# Antibody replacements against a tail tube protein

The target is the tail tube GTA-gp10-like protein of Defluviimonas denitrificans.

Target sequence: MASFFREIMIAWKGVDYPVTASMRLLQRIESRGISLPSMVTNILRGEAQTSHMAYALWVLLVSAGADGVTEEEIYAVLMGASPEEIGPLRDGLILALSPAEIDGKKTDASD

Starting antibody Fv, numbered sequentially along each chain: VH: QVQLVESGGGLVKPGGSLRLSCVSSGFDIESTIMSWVRQAPGGGLEWVANIIIVLDEIYYVDSVKGRFTSSRDNTKNSLFLQLNSLRAEDTGIYYCTRLGQDYDNWGQGTLVTVSS VL: DVVLTQSPLSLPVILGQPASISCRSSQSLLSSNGNTMLNWFQQRPGQSPRRLIYKASNRDSGVPERFSGSGSGTDFTLEISRVEAEDVGIYYCMQYLDYPYTFGQGTKVEIK

Folding the sequences together gives this model.
């Protein structure tokens, strides 16, 4: 089965979870009023709202079989983490929420 | 273990071309903003370009627009910078880096010398 | 373009004494999300730059506590409370609020 979204390993508390987004999961995240394009842009700029990241990660980790994980627990970890500690979670979130690029080279785009 | 390795620098005459490579490991180049920064003789740093693969966006400093083109090969986790119509003021060490993010990773740089 | 002006450009220091570097921005670096988009980098001789401080005042992992950043809006300061021999090098501020990203001119720190 071909997937438009890639499978991304997200580590939580030392356990790797294979996360693949779906339209159903994206719609669940958006139902909280989160703009996914804005969240991805803000994550890339280091300006993401921690509560939005926590909810998105919670949705994805639970969908991948993480048991007993709560949104509040993820929020607390994100608030207390250094950039180095947050980085892998943010990278995983960006990749999980972004469609896979079709193989082949992309040319540069000008402003 | 994150690693960034630049290559492709060299000596060229004004008007010449070079192609720089940045081979990355330990992270996926699609997950971050990738940047080119150059350092002139005498020490000044200048941001050259940002490449944001998941947004399909590329930004250049004005002095290189139309002359430099960045590209990538995601299967090799590699970034490229094509330097065309080179001028003496383009001389410097070119770094591949992740700027303005939660990460701080820089390659060792590759030297470009533009001289008659 | 946002212009960053560092002062001083050359800073001879005495081991064990404090040192201070100023960075002034031609525009406020406060983002609409409340973040101050200014970083400080150190470049030791023969090495690539290394980030010391992000978002004006946050020390990067593994950076000694003797380094601190402060300031907001347009005026920023990097302080070294007790200079060590390993602190020799060039220090740059950088803004990433708006394109093009820009650096200060650099401050060369050297031991007297």
């Amino acid at each position: 089965m071909a997937s438009f979204f890639r499978e991304i390993m997200i580590a939580w508390k030392g356990v790797d979870y294979p996360v693949t987004a779906s339209m159903r999961l994206l719609q669940r995240i958006e139902s909280r009023g989160i703009s996914l394009p804005s969240m991805v842009t803000n994550i890339l700029r280091g300006e993401a709202q921690t509560s939005h990241m926590a909810y998105a990660l919670w949705v994805l980790l639970v969908s991948a079989g993480a048991d007993g994980v709560t949104e509040e627990e993820i929020y607390a970890v994100l608030m207390g983490a250094s950039p180095e500690e947050i980085g892998p979670l943010r990278d995983g979130l960006i990749l999980a929420l972004s469609p896979a690029e079709i193989d082949g080279k992309k040319t540069d785009a000008s402003d | 273990q994150v690693q960034l390795v630049e290559s492709g620098g060299g000596l060229v005459k004004p008007g010449g071309s070079l192609r720089l490579s940045c081979v990355s490991s330990g992270f996926d180049i699609e997950s971050t903003i990738m940047s080119w920064v150059r350092q002139a003789p005498g020490g000044g740093l200048e941001w050259v370009a940002n490449i944001i693969i998941v947004l399909d966006e590329i930004y250049y400093v004005d002095s290189v627009k139309g002359r430099f083109t960045s590209s990538r090969d995601n299967t090799k986790n590699s970034l490229f910078l094509q330097l065309n119509s080179l001028r003496a003021e383009d001389t410097g060490i070119y770094y591949c880096t992740r700027l303005g993010q939660d990460y701080d990773n820089w390659g060792q740089g590759t030297l470009v010398t533009v001289s008659s | 373009d946002v212009v960053l002006t560092q002062s001083p450009l050359s800073l001879p220091v005495i081991l064990g004494q404090p040192a201070s570097i100023s960075c002034r921005s031609s525009q406020s670096l406060l983002s609409s999300n409340g973040n101050t988009m200014l970083n400080w980098f150190q470049q030791r001789p023969g090495q690539s730059p290394r980030r010391l401080i992000y978002k004006a005042s946050n020390r990067d992992s593994g950076v000694p506590e003797r380094f601190s950043g402060s300031g907001s809006g347009t005026d920023f300061t990097l302080e070294i409370s007790r200079v060590e021999a390993e602190d020799v090098g060039i220090y740059y501020c950088m803004q990433y609020l708006d394109y093009p990203y820009t650096f200060g001119q650099g401050t060369k720190v050297e031991i007297k």

All structures and binding effects described here come from computer prediction, not from experiments.

## The loops facing target L44 and R45

What follows from light-chain Y to R at position 96, where the CDR-L3 tyrosine only grazes target R45?

Prediction: Compared with the starting design, our baseline, the replacement is predicted to be strongly deleterious. No reliable binding arrangement emerges. A positive charge near target R45 may be repelled, or the ring may support its own loop.

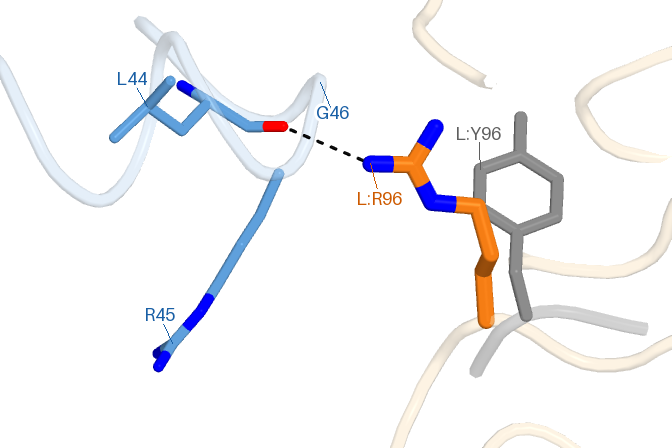
Light-chain Y to R at position 96 near target L44, R45 and G46, with the old side chain gray, the new one orange and the target blue. The close-ups each come from a single predicted structure, whose polar contacts are dashed; the text follows the consensus of the predictions, so the two can differ.

How does a candidate fare with heavy-chain D to K at position 28, E to G at 30, I to T at 58 and Y to G at 103? In that order, the originals contact target L95, form a salt bridge with R6, lie against D108, and hydrogen-bond to G87 and D91.

Prediction: The set is predicted to be strongly deleterious, and its placement is uncertain. Several contacts are disturbed together, so no one replacement can be blamed.

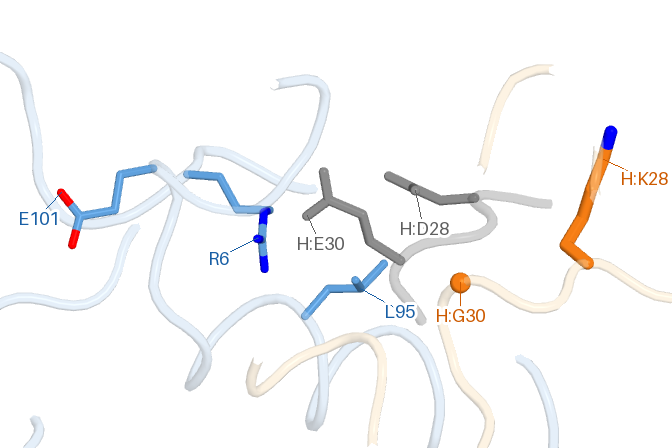
Heavy-chain D to K at position 28 and E to G at 30, with target R6, L95 and E101.

What about heavy-chain I to T at position 33 and D to T at 56, plus light-chain S to G at 31 and Y to K at 96? Heavy-chain I33 rests on target L44 and D56 skims A109; light-chain S31 hydrogen-bonds to target E47 and Y96 grazes R45.

Prediction: A strongly deleterious effect is predicted, without a dependable structure. Position 96 again turns positive, though reduced hydrophobic contact with target L44 could also matter.

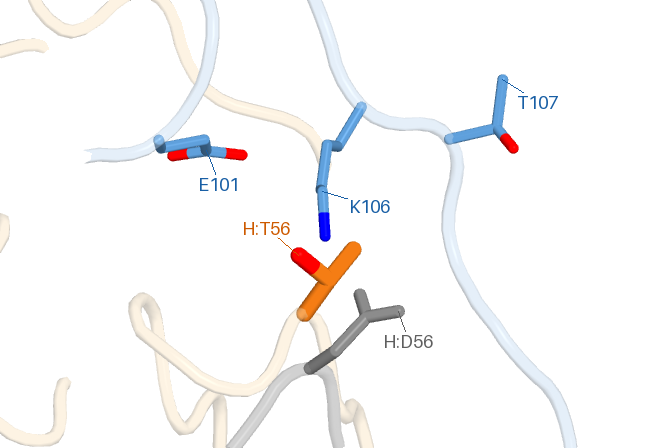
Heavy-chain D to T at position 56, with target E101, K106 and T107.

## CDR-H3 and the surrounding loops

Consider heavy-chain D to S at position 56 and D to E at 102, with light-chain S to N at 31 and Y to V at 54. Heavy-chain D56 skims target A109 and D102 pairs with R90; light-chain S31 bonds to target E47 and Y54 leans on P83. What happens?

Prediction: This candidate is predicted to be strongly deleterious and cannot be positioned reliably. Glutamate keeps the charge but changes its reach, and valine offers less surface than tyrosine; either could contribute.

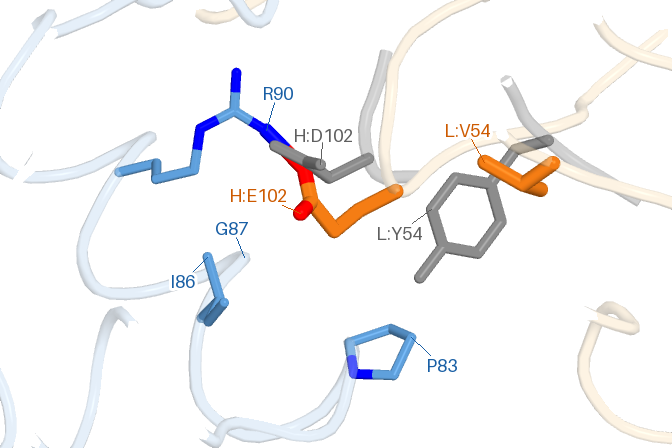
Heavy-chain D to E at position 102 and light-chain Y to V at 54, with target P83, G87 and R90.

What comes of heavy-chain I to W at position 33, L to W at 55, D to E at 56 and D to Y at 102? The first two originals touch target L44, the third skims A109, and the fourth pairs with R90.

Prediction: These replacements are predicted to be strongly deleterious, leaving the complex ill-defined. Two tryptophans may crowd target L44, and tyrosine cannot form the salt bridge.

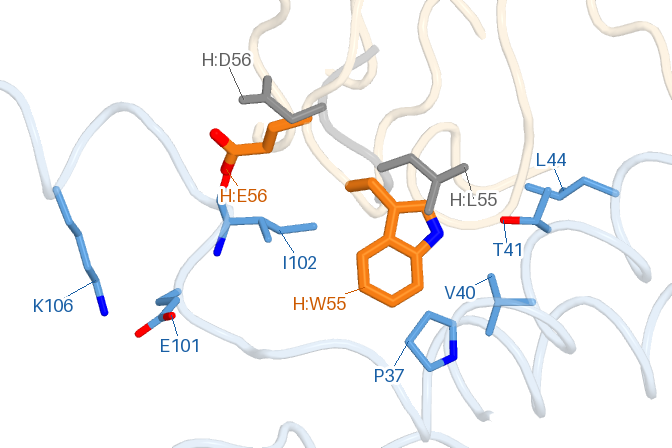
Heavy-chain L to W at position 55 and D to E at 56, with target V40, L44 and K106.

## CDR-H1 and the CDR2 loops

Heavy-chain S31 sits against target D91 and L95. What does S to R at position 31 do?

Prediction: It is predicted to be strongly deleterious, with no trustworthy fit. Although arginine could pair with target D91, the space probably suits a small side chain.

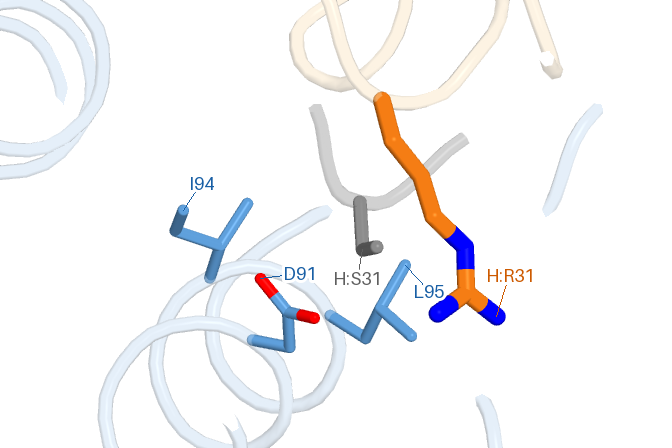
Heavy-chain S to R at position 31, with target D91, I94 and L95.

How do heavy-chain I to L at position 33, D to L at 56 and Y to L at 59 fare alongside light-chain S to T at 61? Heavy-chain I33 contacts target L44, D56 skims A109 and Y59 has no consistent partner; light-chain S61 brushes target E84.

Prediction: The combination is predicted to be deleterious, though less severely than the earlier ones. Its placement is uncertain, and the old contacts offer no clear explanation.

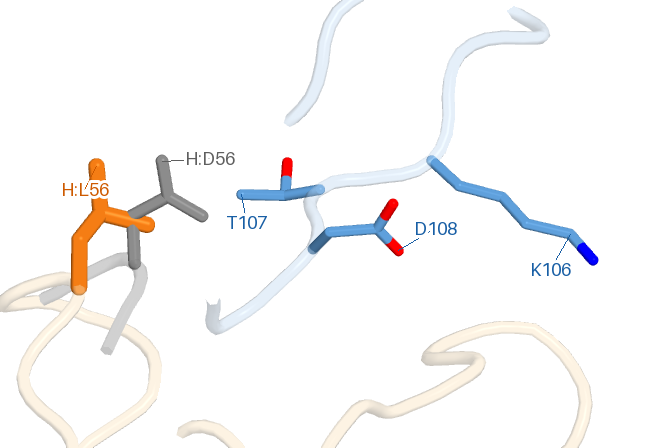
Heavy-chain D to L at position 56, with target K106, T107 and D108.

What results from heavy-chain V to L at position 54 with light-chain N to H at 35, Y to L at 54 and K to H at 55? Respectively, the originals touch target I94 and S98, hydrogen-bond to E47, lean on P83, and bond to the G46 backbone.

Prediction: The outcome is predicted to be strongly deleterious, and no convincing complex forms. Altered packing or disrupted hydrogen bonds could each be responsible.

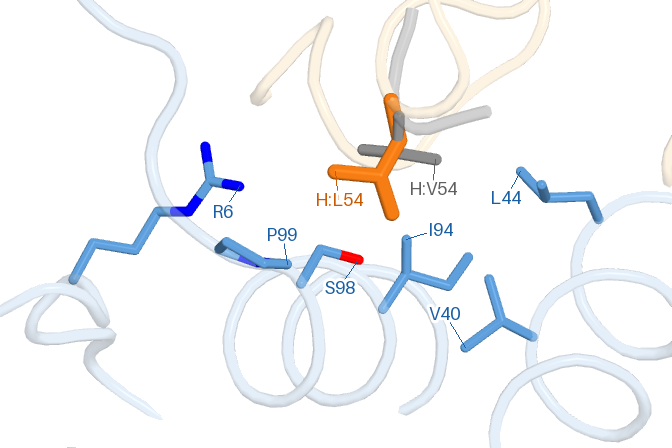
Heavy-chain V to L at position 54, with target L44, I94 and S98.

What about heavy-chain I to Q at position 58 alone, where isoleucine lies against target D108?

Prediction: This too is predicted to be strongly deleterious, with an unresolved fit. Isoleucine's nonpolar bulk may support CDR-H2 in a way that polar glutamine or threonine cannot.

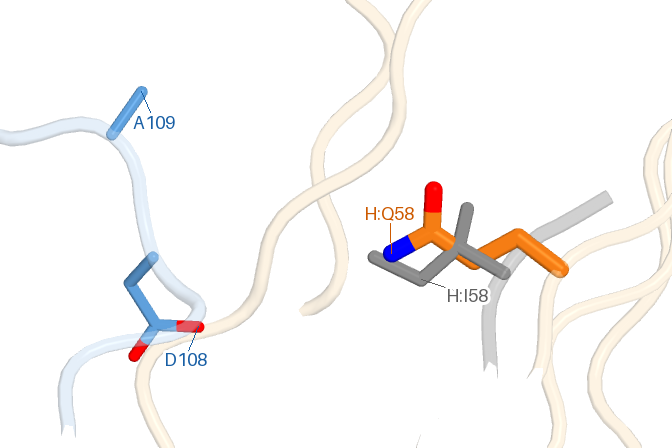
Heavy-chain I to Q at position 58, with target D108 and A109.

## Around the CDR3 loops

Take heavy-chain S to N at position 31, I to T at 58 and Y to S at 103, plus light-chain N to D at 35. The originals meet target D91 and L95, D108, G87 and D91, and E47, respectively. What is expected?

Prediction: The candidate is predicted to be strongly deleterious and lacks a credible arrangement. Enlarging position 31, making 58 polar and removing the ring at 103 are all plausible causes.

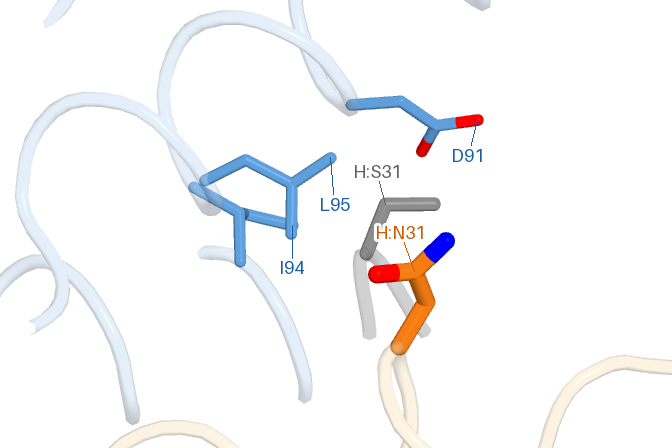
Heavy-chain S to N at position 31, with target D91, I94 and L95.

What does heavy-chain Y to G at position 103 do by itself? This tyrosine rests on target G87 and D91, hydrogen-bonding to the former's backbone and to the latter.

Prediction: Even alone, it is predicted to be strongly deleterious, with no settled placement. Target G87 has no side chain, so a ring can lie close against the helix, which neither glycine nor serine is likely to mimic.

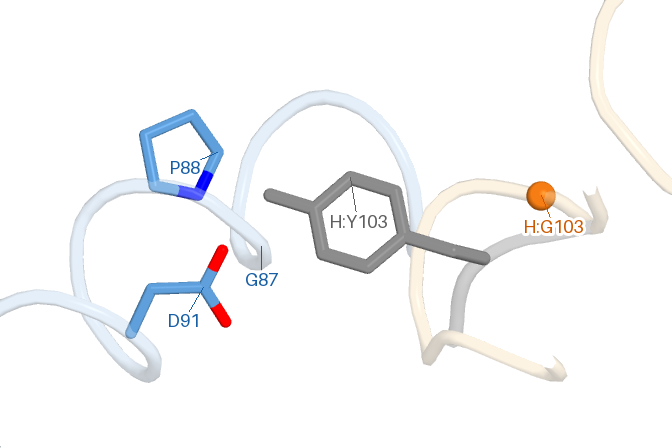
Heavy-chain Y to G at position 103, with target G87, P88 and D91.

How does heavy-chain I to V at position 53 fare with light-chain Y to F at 99 and P to R at 100? Heavy-chain I53 grazes target E101, and neither light-chain residue has a consistent partner.

Prediction: The trio is predicted to be strongly beneficial and becomes the baseline. Light-chain F99 nestles against target T41, L44 and R45, while the other two make no lasting contact. Light-chain N33 gains hydrogen bonds to the target backbone at G46 and A48, as light-chain S31 and N35 lose theirs to target E47. Shedding a hydroxyl may help bury the ring, but removing proline could also reshape the loop, so the credit stays shared.

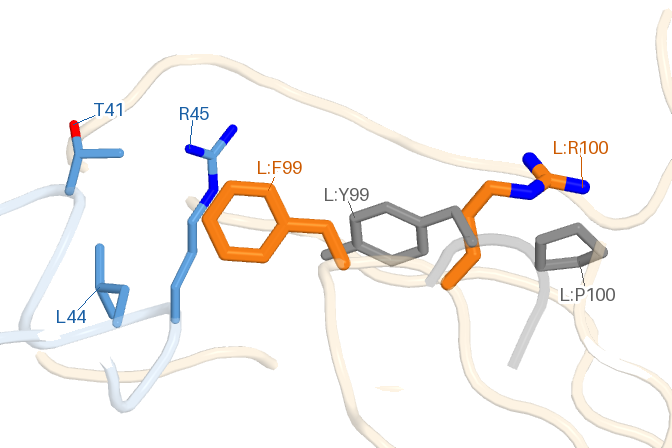
Light-chain Y to F at position 99 and P to R at 100, with target T41, L44 and R45.

## CDR-H1 and its neighbours

What follows from heavy-chain E to I at position 30, where glutamate forms a salt bridge with target R6?

Prediction: The replacement is predicted to be beneficial and joins the baseline. Heavy-chain I30 contacts target L95, I102 and D103, and heavy-chain S71 now reaches target T107. Hydrophobic burial seems to be worth more here than the salt bridge.

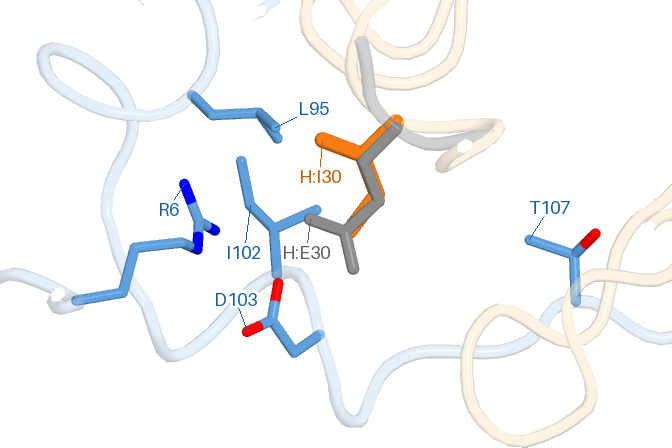
Heavy-chain E to I at position 30, with target R6, L95, I102 and D103.

What about heavy-chain S to A at position 31 and Q to E at 101, with light-chain N to D at 35 and M to Q at 37? In this baseline, heavy-chain S31 touches target D91, I94 and L95, and Q101 touches R90; light-chain N35 grazes target G46, and M37 rests on it.

Prediction: Together they are predicted to be beneficial, and all are carried forward. Heavy-chain E101 forms a salt bridge with target R90, and A31 stays against target D91 and L95. Light-chain Q37 hydrogen-bonds to the target backbone at R45 and G46, while D35 remains marginal. The new polar pairings probably help, though none is tested alone.

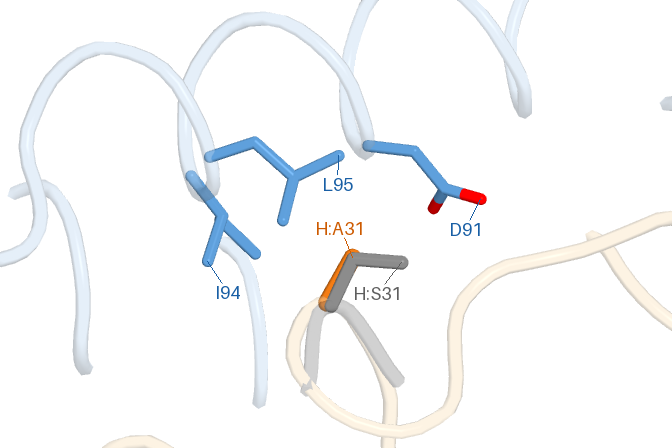
Heavy-chain S to A at position 31, with target D91, I94 and L95.

Heavy-chain V53 only brushes target I102. What does V to L at position 53 do?

Prediction: It is predicted to be neutral, so the baseline keeps valine. Leucine makes no lasting target contact, which probably explains the indifference.

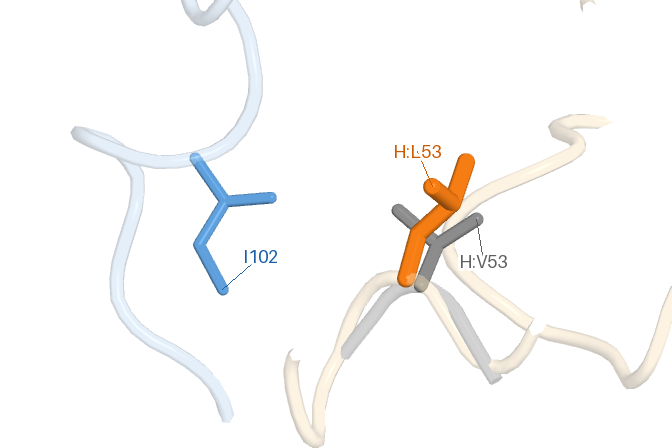
Heavy-chain V to L at position 53, with target I102.

## The interface as a whole

The best design, predicted to be far better than the start and modelled with confidence, is: VH: QVQLVESGGGLVKPGGSLRLSCVSSGFDIIATIMSWVRQAPGGGLEWVANIIVVLDEIYYVDSVKGRFTSSRDNTKNSLFLQLNSLRAEDTGIYYCTRLGEDYDNWGQGTLVTVSS VL: DVVLTQSPLSLPVILGQPASISCRSSQSLLSSNGDTQLNWFQQRPGQSPRRLIYKASNRDSGVPERFSGSGSGTDFTLEISRVEAEDVGIYYCMQYLDFRYTFGQGTKVEIK

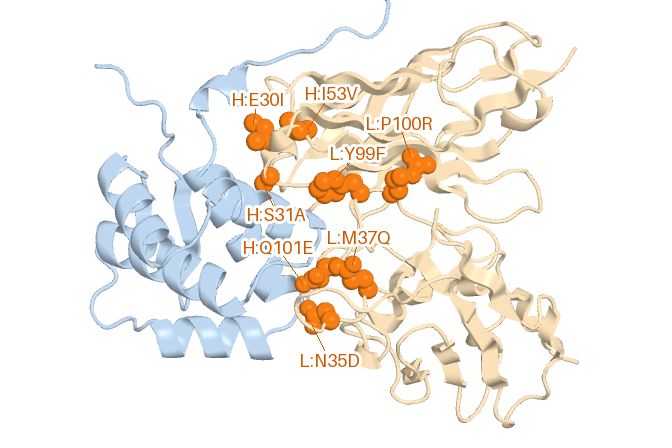
The final complex, with the target pale blue, the antibody pale orange and the replaced side chains as orange spheres.

The predictions favor nonpolar side chains on two target patches: light-chain F99 with heavy-chain I33 and L55 around L44, and heavy-chain I30, a small residue at 31 and V54 around I94, L95 and I102. They favor acidic heavy-chain residues at 101 and 102 facing target R90, and tyrosine at 103 over target G87 and D91. Polar light-chain N33 and Q37 suit the target backbone from R45 to A48, while heavy-chain framework positions 71 to 75 line target residues I102 to D108.

Tested singly on the starting design, arginine at light-chain 96 or heavy-chain 31, glutamine at heavy-chain 58 and glycine at heavy-chain 103 are all strongly disfavored in the predictions and are best avoided.